The target is a MerR family transcriptional regulator from Bacillota.

Target sequence: MSTIKEVSAESGISPYTLRYYEREGILPGVKRDPSGNRLYDEESLEWLNFILALRSTGMPLAKIKEYVDLYREGESTLKKRKQMMLEHKKKVEKDLAETYRYLEQINYKLALYDLQEKGAFLKLP

Starting nanobody sequence: QVQLQESGGGLVQPGSSLRLSCAASGFLFTFYYMAWVRQAPGKGPEWVSSISYRGSKTWYATSVKGRFSISRDNPSKTLYLQMNSLRPEDSAVYYCARLDYSFFLYQIDYRGQGTQVTVSS

Predicted starting complex, target first:
């Protein structure tokens, strides 16, 4: 069993956030010692790591909670969980395209700076 | 600093048993899945076995299933591989490996220096 301080230090997640995940039902099954301190068993750590993996892809907490609720219903929700992930993929793809467009605009400005450094007359800021 | 130190290798005859140990330090041992990987001369690395945070789940390559047993002792931060009914094809350097969960996969992020196991008559 791991304490909240140990989990926080190793995962980089604040104790406040860990308590929030438990309170909101995002991180299920957190145990307590006799003094009421949180203890994280193997299943809780597997859940936490999965939640953090979803977070790292930009999935909103509300969607992560929905996914966790579906997973806890069992194998019957497998297709729904896959559909959620397909929808998230589409959102990430859209964000990627938008970010790439911004990068191209930045590259254009850098090219103008390169011309200005070579003595080209540019009237832009 | 993450450290993994394997021991228990040696030269044995076919049908013998060996128990490998891996002493871990520099990290919260119970926070990681662990694995054994082996590499024979002239071959690529081969995954052998993995174990979950507290040992409730274990996995084995088909080539070792039923003969090898992975275990861990979290208080002493030690990983074990019990190897029974050893065969010449089990000869390899055996590496202890730490698995980190990233990209929805458990992937090796650190491994030790290895311990040599040689099975020959």
């Amino acid at each position: 069993m791991s304490t909240i301080k140990e989990v926080s230090a190793e995962s980089g997640i604040s104790p406040y956030t860990l308590r929030y995940y438990e309170r909101e039902g995002i991180l299920p099954g957190v145990k307590r010692d006799p003094s009421g301190n949180r203890l994280y068993d193997e299943e809780s750590l597997e859940w936490l790591n999965f939640i953090l993996a979803l977070r790292s892809t930009g999935m909103p907490l509300a969607k992560i909670k929905e996914y966790v609720d579906l997973y806890r219903e069992g194998e019957s929700t497998l297709k729904k969980r896959k559909q959620m992930m397909l929808e998230h993929k589409k959102k990430v793809e859209k964000d990627l395209a938008e970010t790439y467009r911004y990068l191209e605009q930045i590259n254009y400005k850098l090219a103008l700076y390169d011309l200005q450094e070579k003595g080209a007359f540019l009237k832009l800021p | 600093q993450v450290q993994l130190q394997e021991s228990g290798g040696g030269l044995v005859q076919p049908g013998s048993s060996l128990r490998l140990s891996c002493a871990a330090s520099g990290f919260l041992f119970t926070f990681y899945y662990m694995a054994w990987v082996r590499q024979a001369p002239g071959k690529g690395p081969e995954w052998v076995s993995s174990i979950s945070y507290r040992g409730s789940k274990t996995w084995y390559a088909t080539s070792v299933k039923g003969r090898f047993s992975i275990s861990r002792d979290n208080p002493s931060k030690t990983l074990y591989l019990q190897m029974n009914s050893l065969r010449p094809e089990d000869s390899a350097v055996y590496y202890c490996a730490r698995l980190d969960y990233s990209f929805f996969l458990y992937q090796i992020d650190y491994r030790g220096q290895g311990t040599q196991v040689t099975v020959s008559s």

Every structure and binding change described here is a computer prediction, and none comes from an experiment.

## Trial 1: S56D

Is binding preserved, improved, or reduced following S56D in the binder's CDR2? Reduced, the prediction says. S56 hydrogen-bonds to the target's E42, whereas the variant cannot be placed reliably on the target. Aspartate would put a negative charge beside that glutamate, so repulsion is a likely cause. The starting design remains the running best.

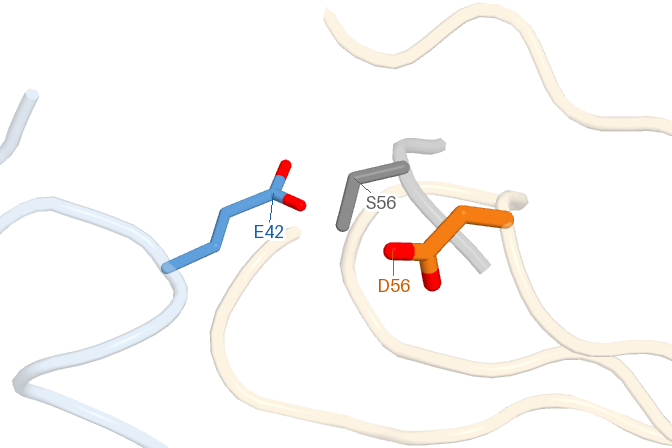
S56D beside target E42, with the old side chain in gray, the new one in orange and the target in blue. Throughout, dashed lines are the polar contacts of just the one model drawn; only those that persist from model to model count as bonds in the text.

## Trial 2: F31A

Would the F31A variant bind more weakly than the running best, or more strongly? More weakly, by prediction. In CDR1, F31 rests against target V7, E10, S11 and L45. The alanine variant's position is uncertain, but a methyl group probably cannot cover this patch as a ring does.

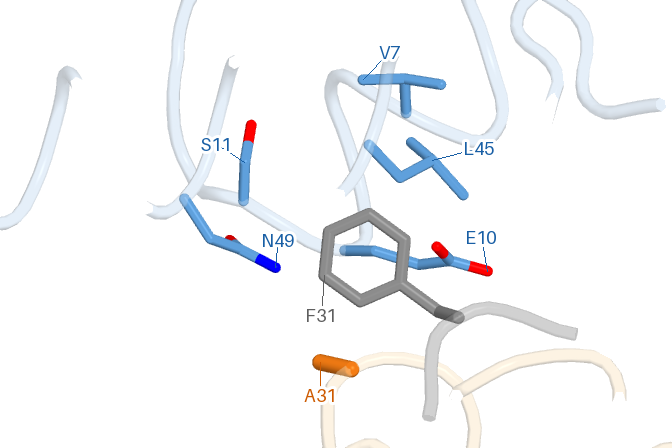
F31A with target V7, E10, S11, L45 and N49.

## Trial 3: F104L

Where does F104L stand relative to the running best? Behind it in predicted binding. F104, in CDR3, lies on a largely hydrophobic helical surface formed by target F50, A53, L54 and T57. Leucine yields no dependable arrangement, which suggests that being hydrophobic is not enough here.

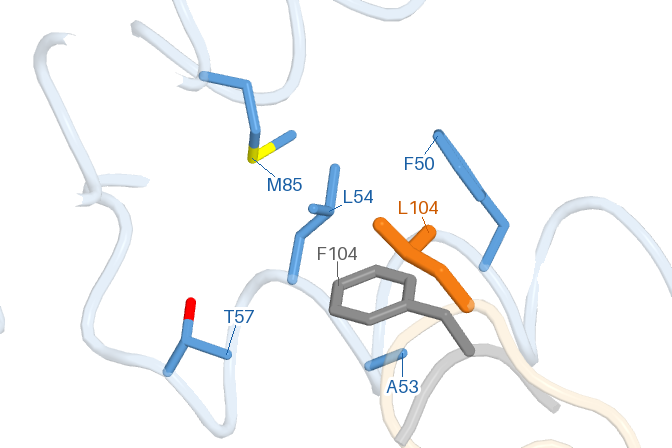
F104L with target F50, A53, L54, T57 and M85.

## Trial 4: F31I

Is F31I harmful or helpful to the complex? Harmful, as modelled. It is unclear whether any of the ring's contacts with target V7, E10, S11 and L45 survive. Isoleucine offers more bulk than alanine, but its branched shape may be a poor substitute for a flat face.

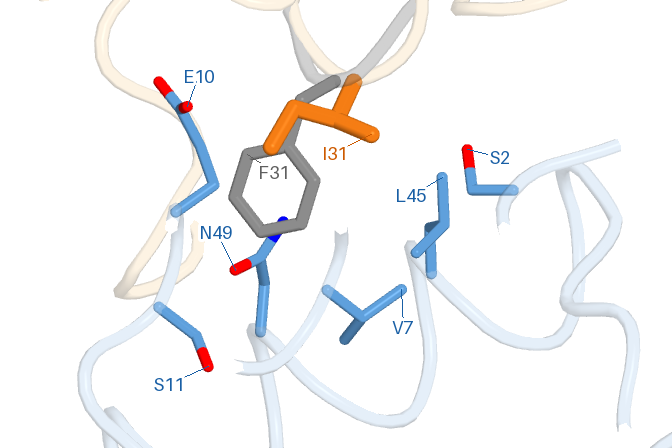
F31I laid onto the earlier design's pose, near target V7, E10, S11 and L45.

## Trial 5: S52Y

Is S52Y a gain or a loss for binding? A predicted loss. The small CDR2 serine hydrogen-bonds to target E42, and with tyrosine no convincing complex emerges. Tyrosine also has a hydroxyl, but carries it beyond a bulky ring, probably too far out to make the same bond.

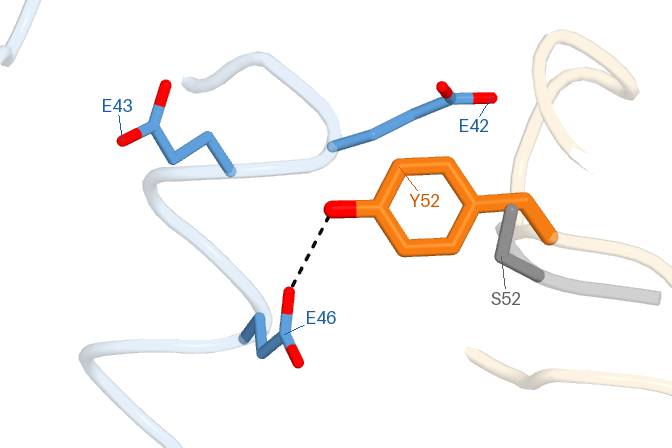
S52Y with target E42, E43 and E46.

## Trial 6: R54K

Following R54K, how does the binder compare with the running best? It is expected to bind comparably. In CDR2, lysine keeps arginine's packing and backbone hydrogen bond with target E42, while losing touch with target M1. Neither that M1 contact nor arginine's particular tip seems essential. The mutation is not carried forward.

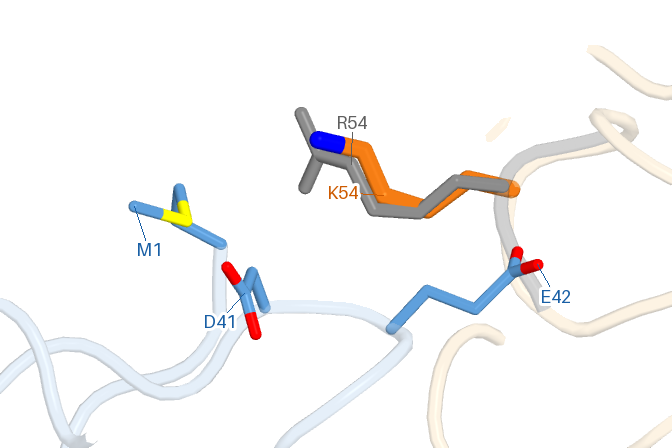
R54K with target M1, D41 and E42.

## Trial 7: F31Y

Is binding preserved, improved, or reduced following F31Y? Preserved, according to the prediction. Tyrosine still sits against target E10, S11 and L45, losing V7 but adding a hydrogen bond to target N49. Elsewhere, binder R54 loses contact with target M1. Set beside alanine and isoleucine, this points to the aromatic ring as the important feature. With no clear gain, F31 stays.

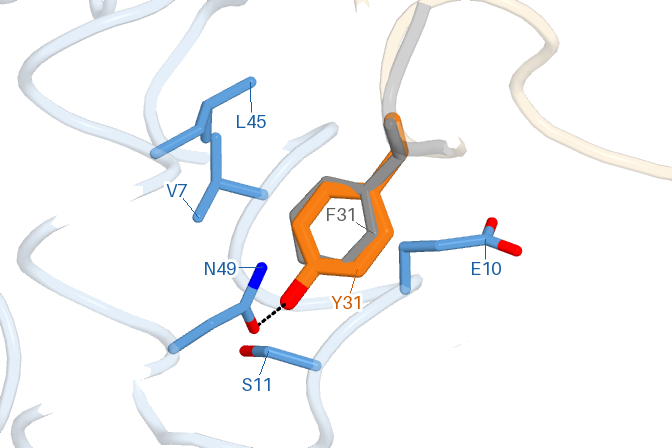
F31Y with target V7, E10, S11, L45 and N49.

## Trial 8: F104M

Would F104M make binding weaker or stronger than in the running best? Weaker, as computed. The ring's packing against target F50, A53, L54 and T57 gives way to an uncertain fit. Methionine is hydrophobic and adaptable, but may lack the broad, rigid surface this patch favors.

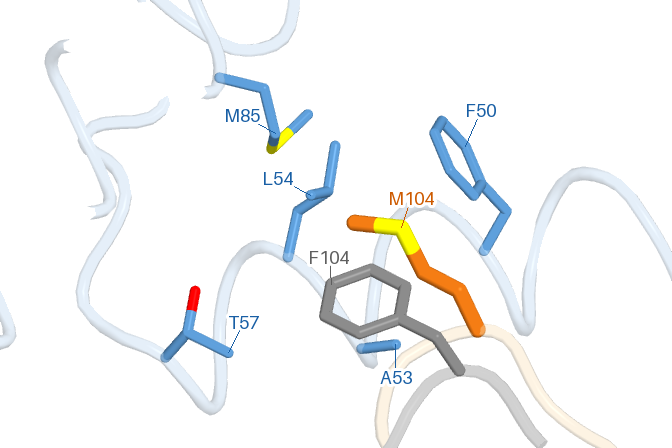
F104M with target F50, A53, L54, T57 and M85.

## Trial 9: F104Y

Where does F104Y stand against the running best? Behind it in modelled binding. Although the ring remains, its placement on target F50, A53, L54 and T57 is no longer assured. The added hydroxyl may crowd the patch or be buried without a partner. A swap tolerated at binder position 31 need not transfer to another site.

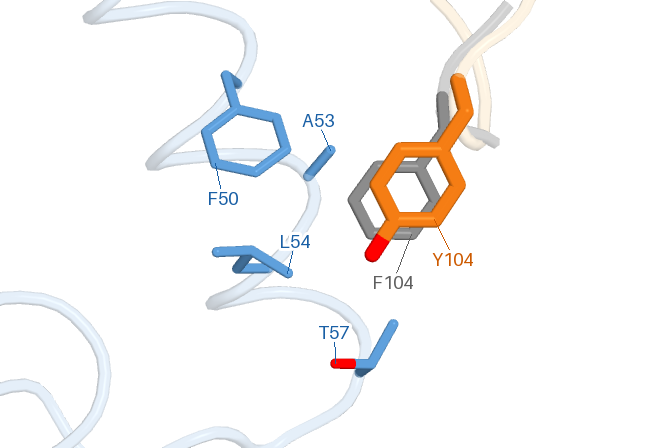
F104Y with target F50, A53, L54 and T57.

## Trial 10: Y53H

Is Y53H harmful or helpful to the complex? Helpful, by prediction, and it becomes the running best. In CDR2, Y53 lies against target E42, L45 and E46, with a backbone hydrogen bond to E42 and another hydrogen bond to target N49. Histidine keeps the packing but shows neither bond in this model. The contacts alone do not explain the gain, though a smaller polar ring may sit more comfortably between the glutamates.

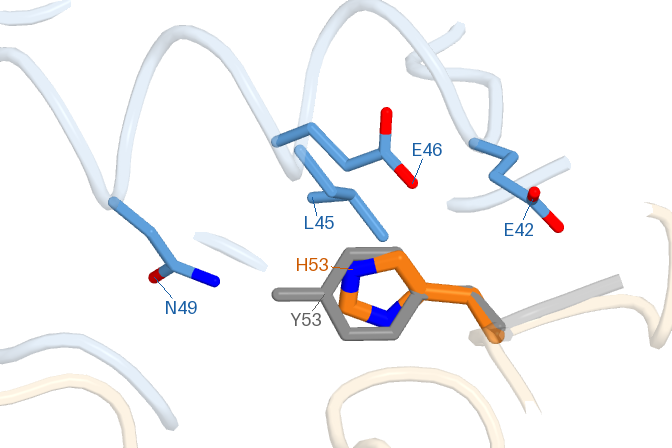
Y53H with target E42, L45, E46 and N49.

## Trial 11: S52L

Is S52L, added on top of Y53H, a gain or a loss? A loss in computed binding. Leucine removes the hydroxyl available to bond with target E42, and the variant finds no well-defined position. Together with tyrosine, it suggests that this site needs something small and polar.

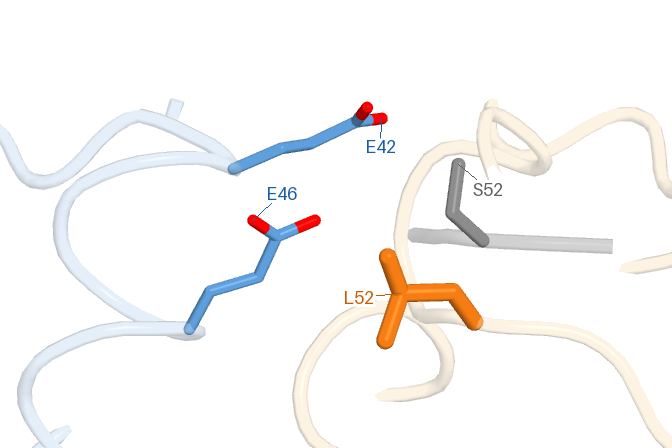
S52L with target E42 and E46.

## Trial 12: F104G

Following F104G, how does the binder compare with the running best? It is predicted to bind far worse. Glycine leaves no side chain to cover target F50, A53, L54 and T57, and the complex cannot be modelled with confidence. Lost packing is the likely cause, perhaps compounded by a looser loop.

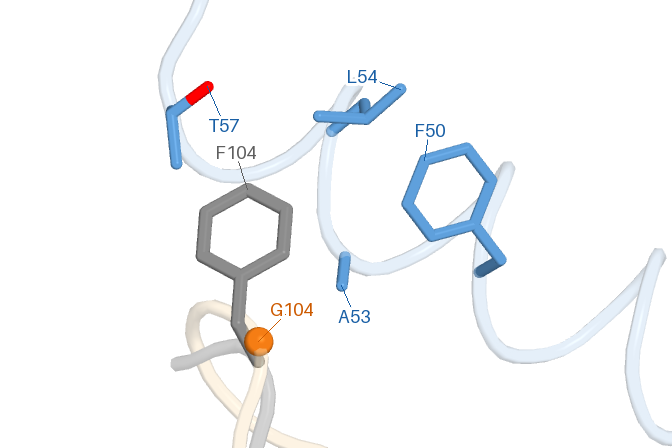
F104G with target F50, A53, L54 and T57.

## Trial 13: H53A

Is binding preserved, improved, or reduced following H53A? Sharply reduced, in the prediction. The ring that lies against target E42, L45 and E46 is gone, and no trustworthy arrangement takes its place. So smaller is not simply better here: the position appears to need a ring's worth of packing. H53 stays.

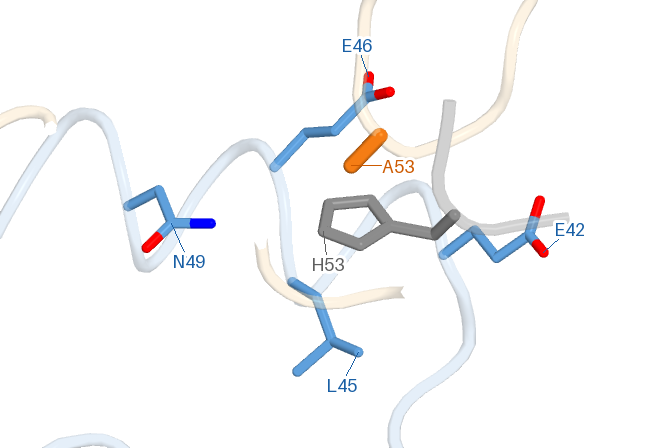
H53A with target E42, L45, E46 and N49.

## Trial 14: R54S

Would the R54S variant bind more weakly than the running best, or more strongly? More strongly, the model predicts. Serine retains arginine's packing and backbone hydrogen bond with target E42, and adds a further hydrogen bond to it. Neither arginine nor lysine shows a salt bridge from here, so a short, well-placed hydroxyl plausibly offers more than a long, charged chain. R54S joins Y53H in the running best.

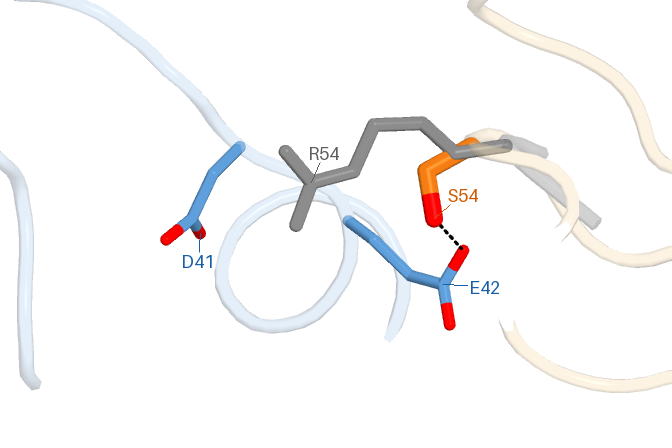
R54S with target D41 and E42.

## Trial 15: K57Q

Where does K57Q stand relative to the running best? Behind it in expected binding. K57, in CDR2, forms a salt bridge with target E46, which glutamine replaces with a hydrogen bond. Binder H53 also loses its backbone hydrogen bond to target E42, which has reappeared in the running best. Positive charge seems useful where it actually pairs with an acid, and K57 stays.

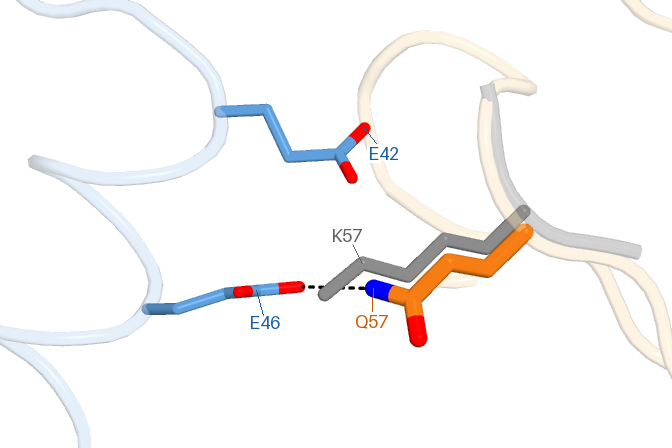
K57Q with target E42 and E46.

## Trial 16: F103G

Is F103G harmful or helpful to the complex? Helpful, as predicted, and it is carried forward. Neither phenylalanine nor glycine makes lasting contact with the target from this CDR3 position, so the contacts do not explain the result. One possibility is that glycine lets the loop seat its neighbor F104 more easily.

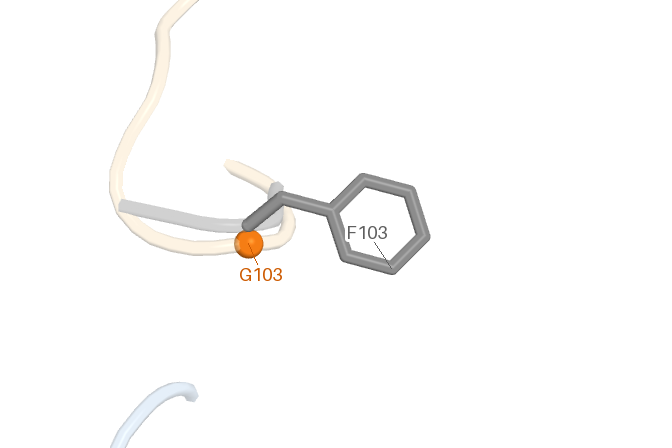
F103G, with no target residue close enough to be drawn.

## The overall best

The best design combines Y53H, R54S and F103G. Its predicted binding is far better than that of the starting nanobody, and its interface is modelled with moderate confidence.

Final sequence: QVQLQESGGGLVQPGSSLRLSCAASGFLFTFYYMAWVRQAPGKGPEWVSSISHSGSKTWYATSVKGRFSISRDNPSKTLYLQMNSLRPEDSAVYYCARLDYSGFLYQIDYRGQGTQVTVSS

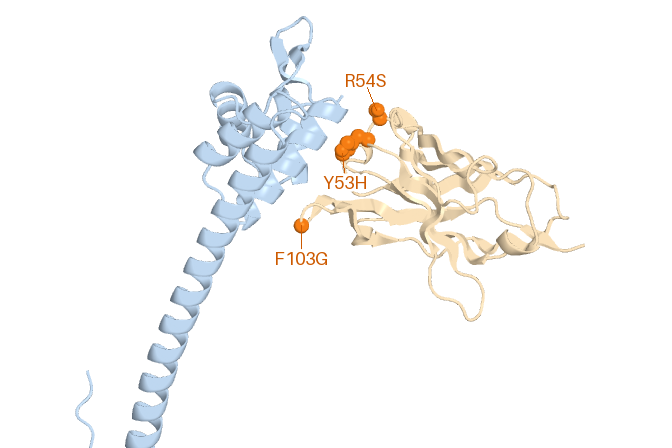
The final complex, with the target in pale blue, the binder in pale orange and the side chains that differ from the start as orange spheres.

## What this target wants

The predictions favor aromatic rings on separate helical patches. Binder F104 covers target F50, A53, L54 and T57, and leucine, methionine, tyrosine and especially glycine all fall short there. Binder position 31, against target E10, S11 and L45, accepts phenylalanine or tyrosine but fares worse with alanine or isoleucine. Binder L28, T30, Y32, Y33 and Y101 also touch the target, though no trial tests them.

Around the target's acidic E42 and E46, the predictions favor a compact, polar CDR2: serines at binder positions 52, 54 and 56 to hydrogen-bond with E42, histidine at 53 for packing, and lysine at 57 to pair with E46. In CDR3, they prefer glycine to phenylalanine at 103, for reasons that remain unclear. They argue against bulk at binder position 52, trimming 53 to alanine, a negative charge at 56, and giving up the positive charge at 57.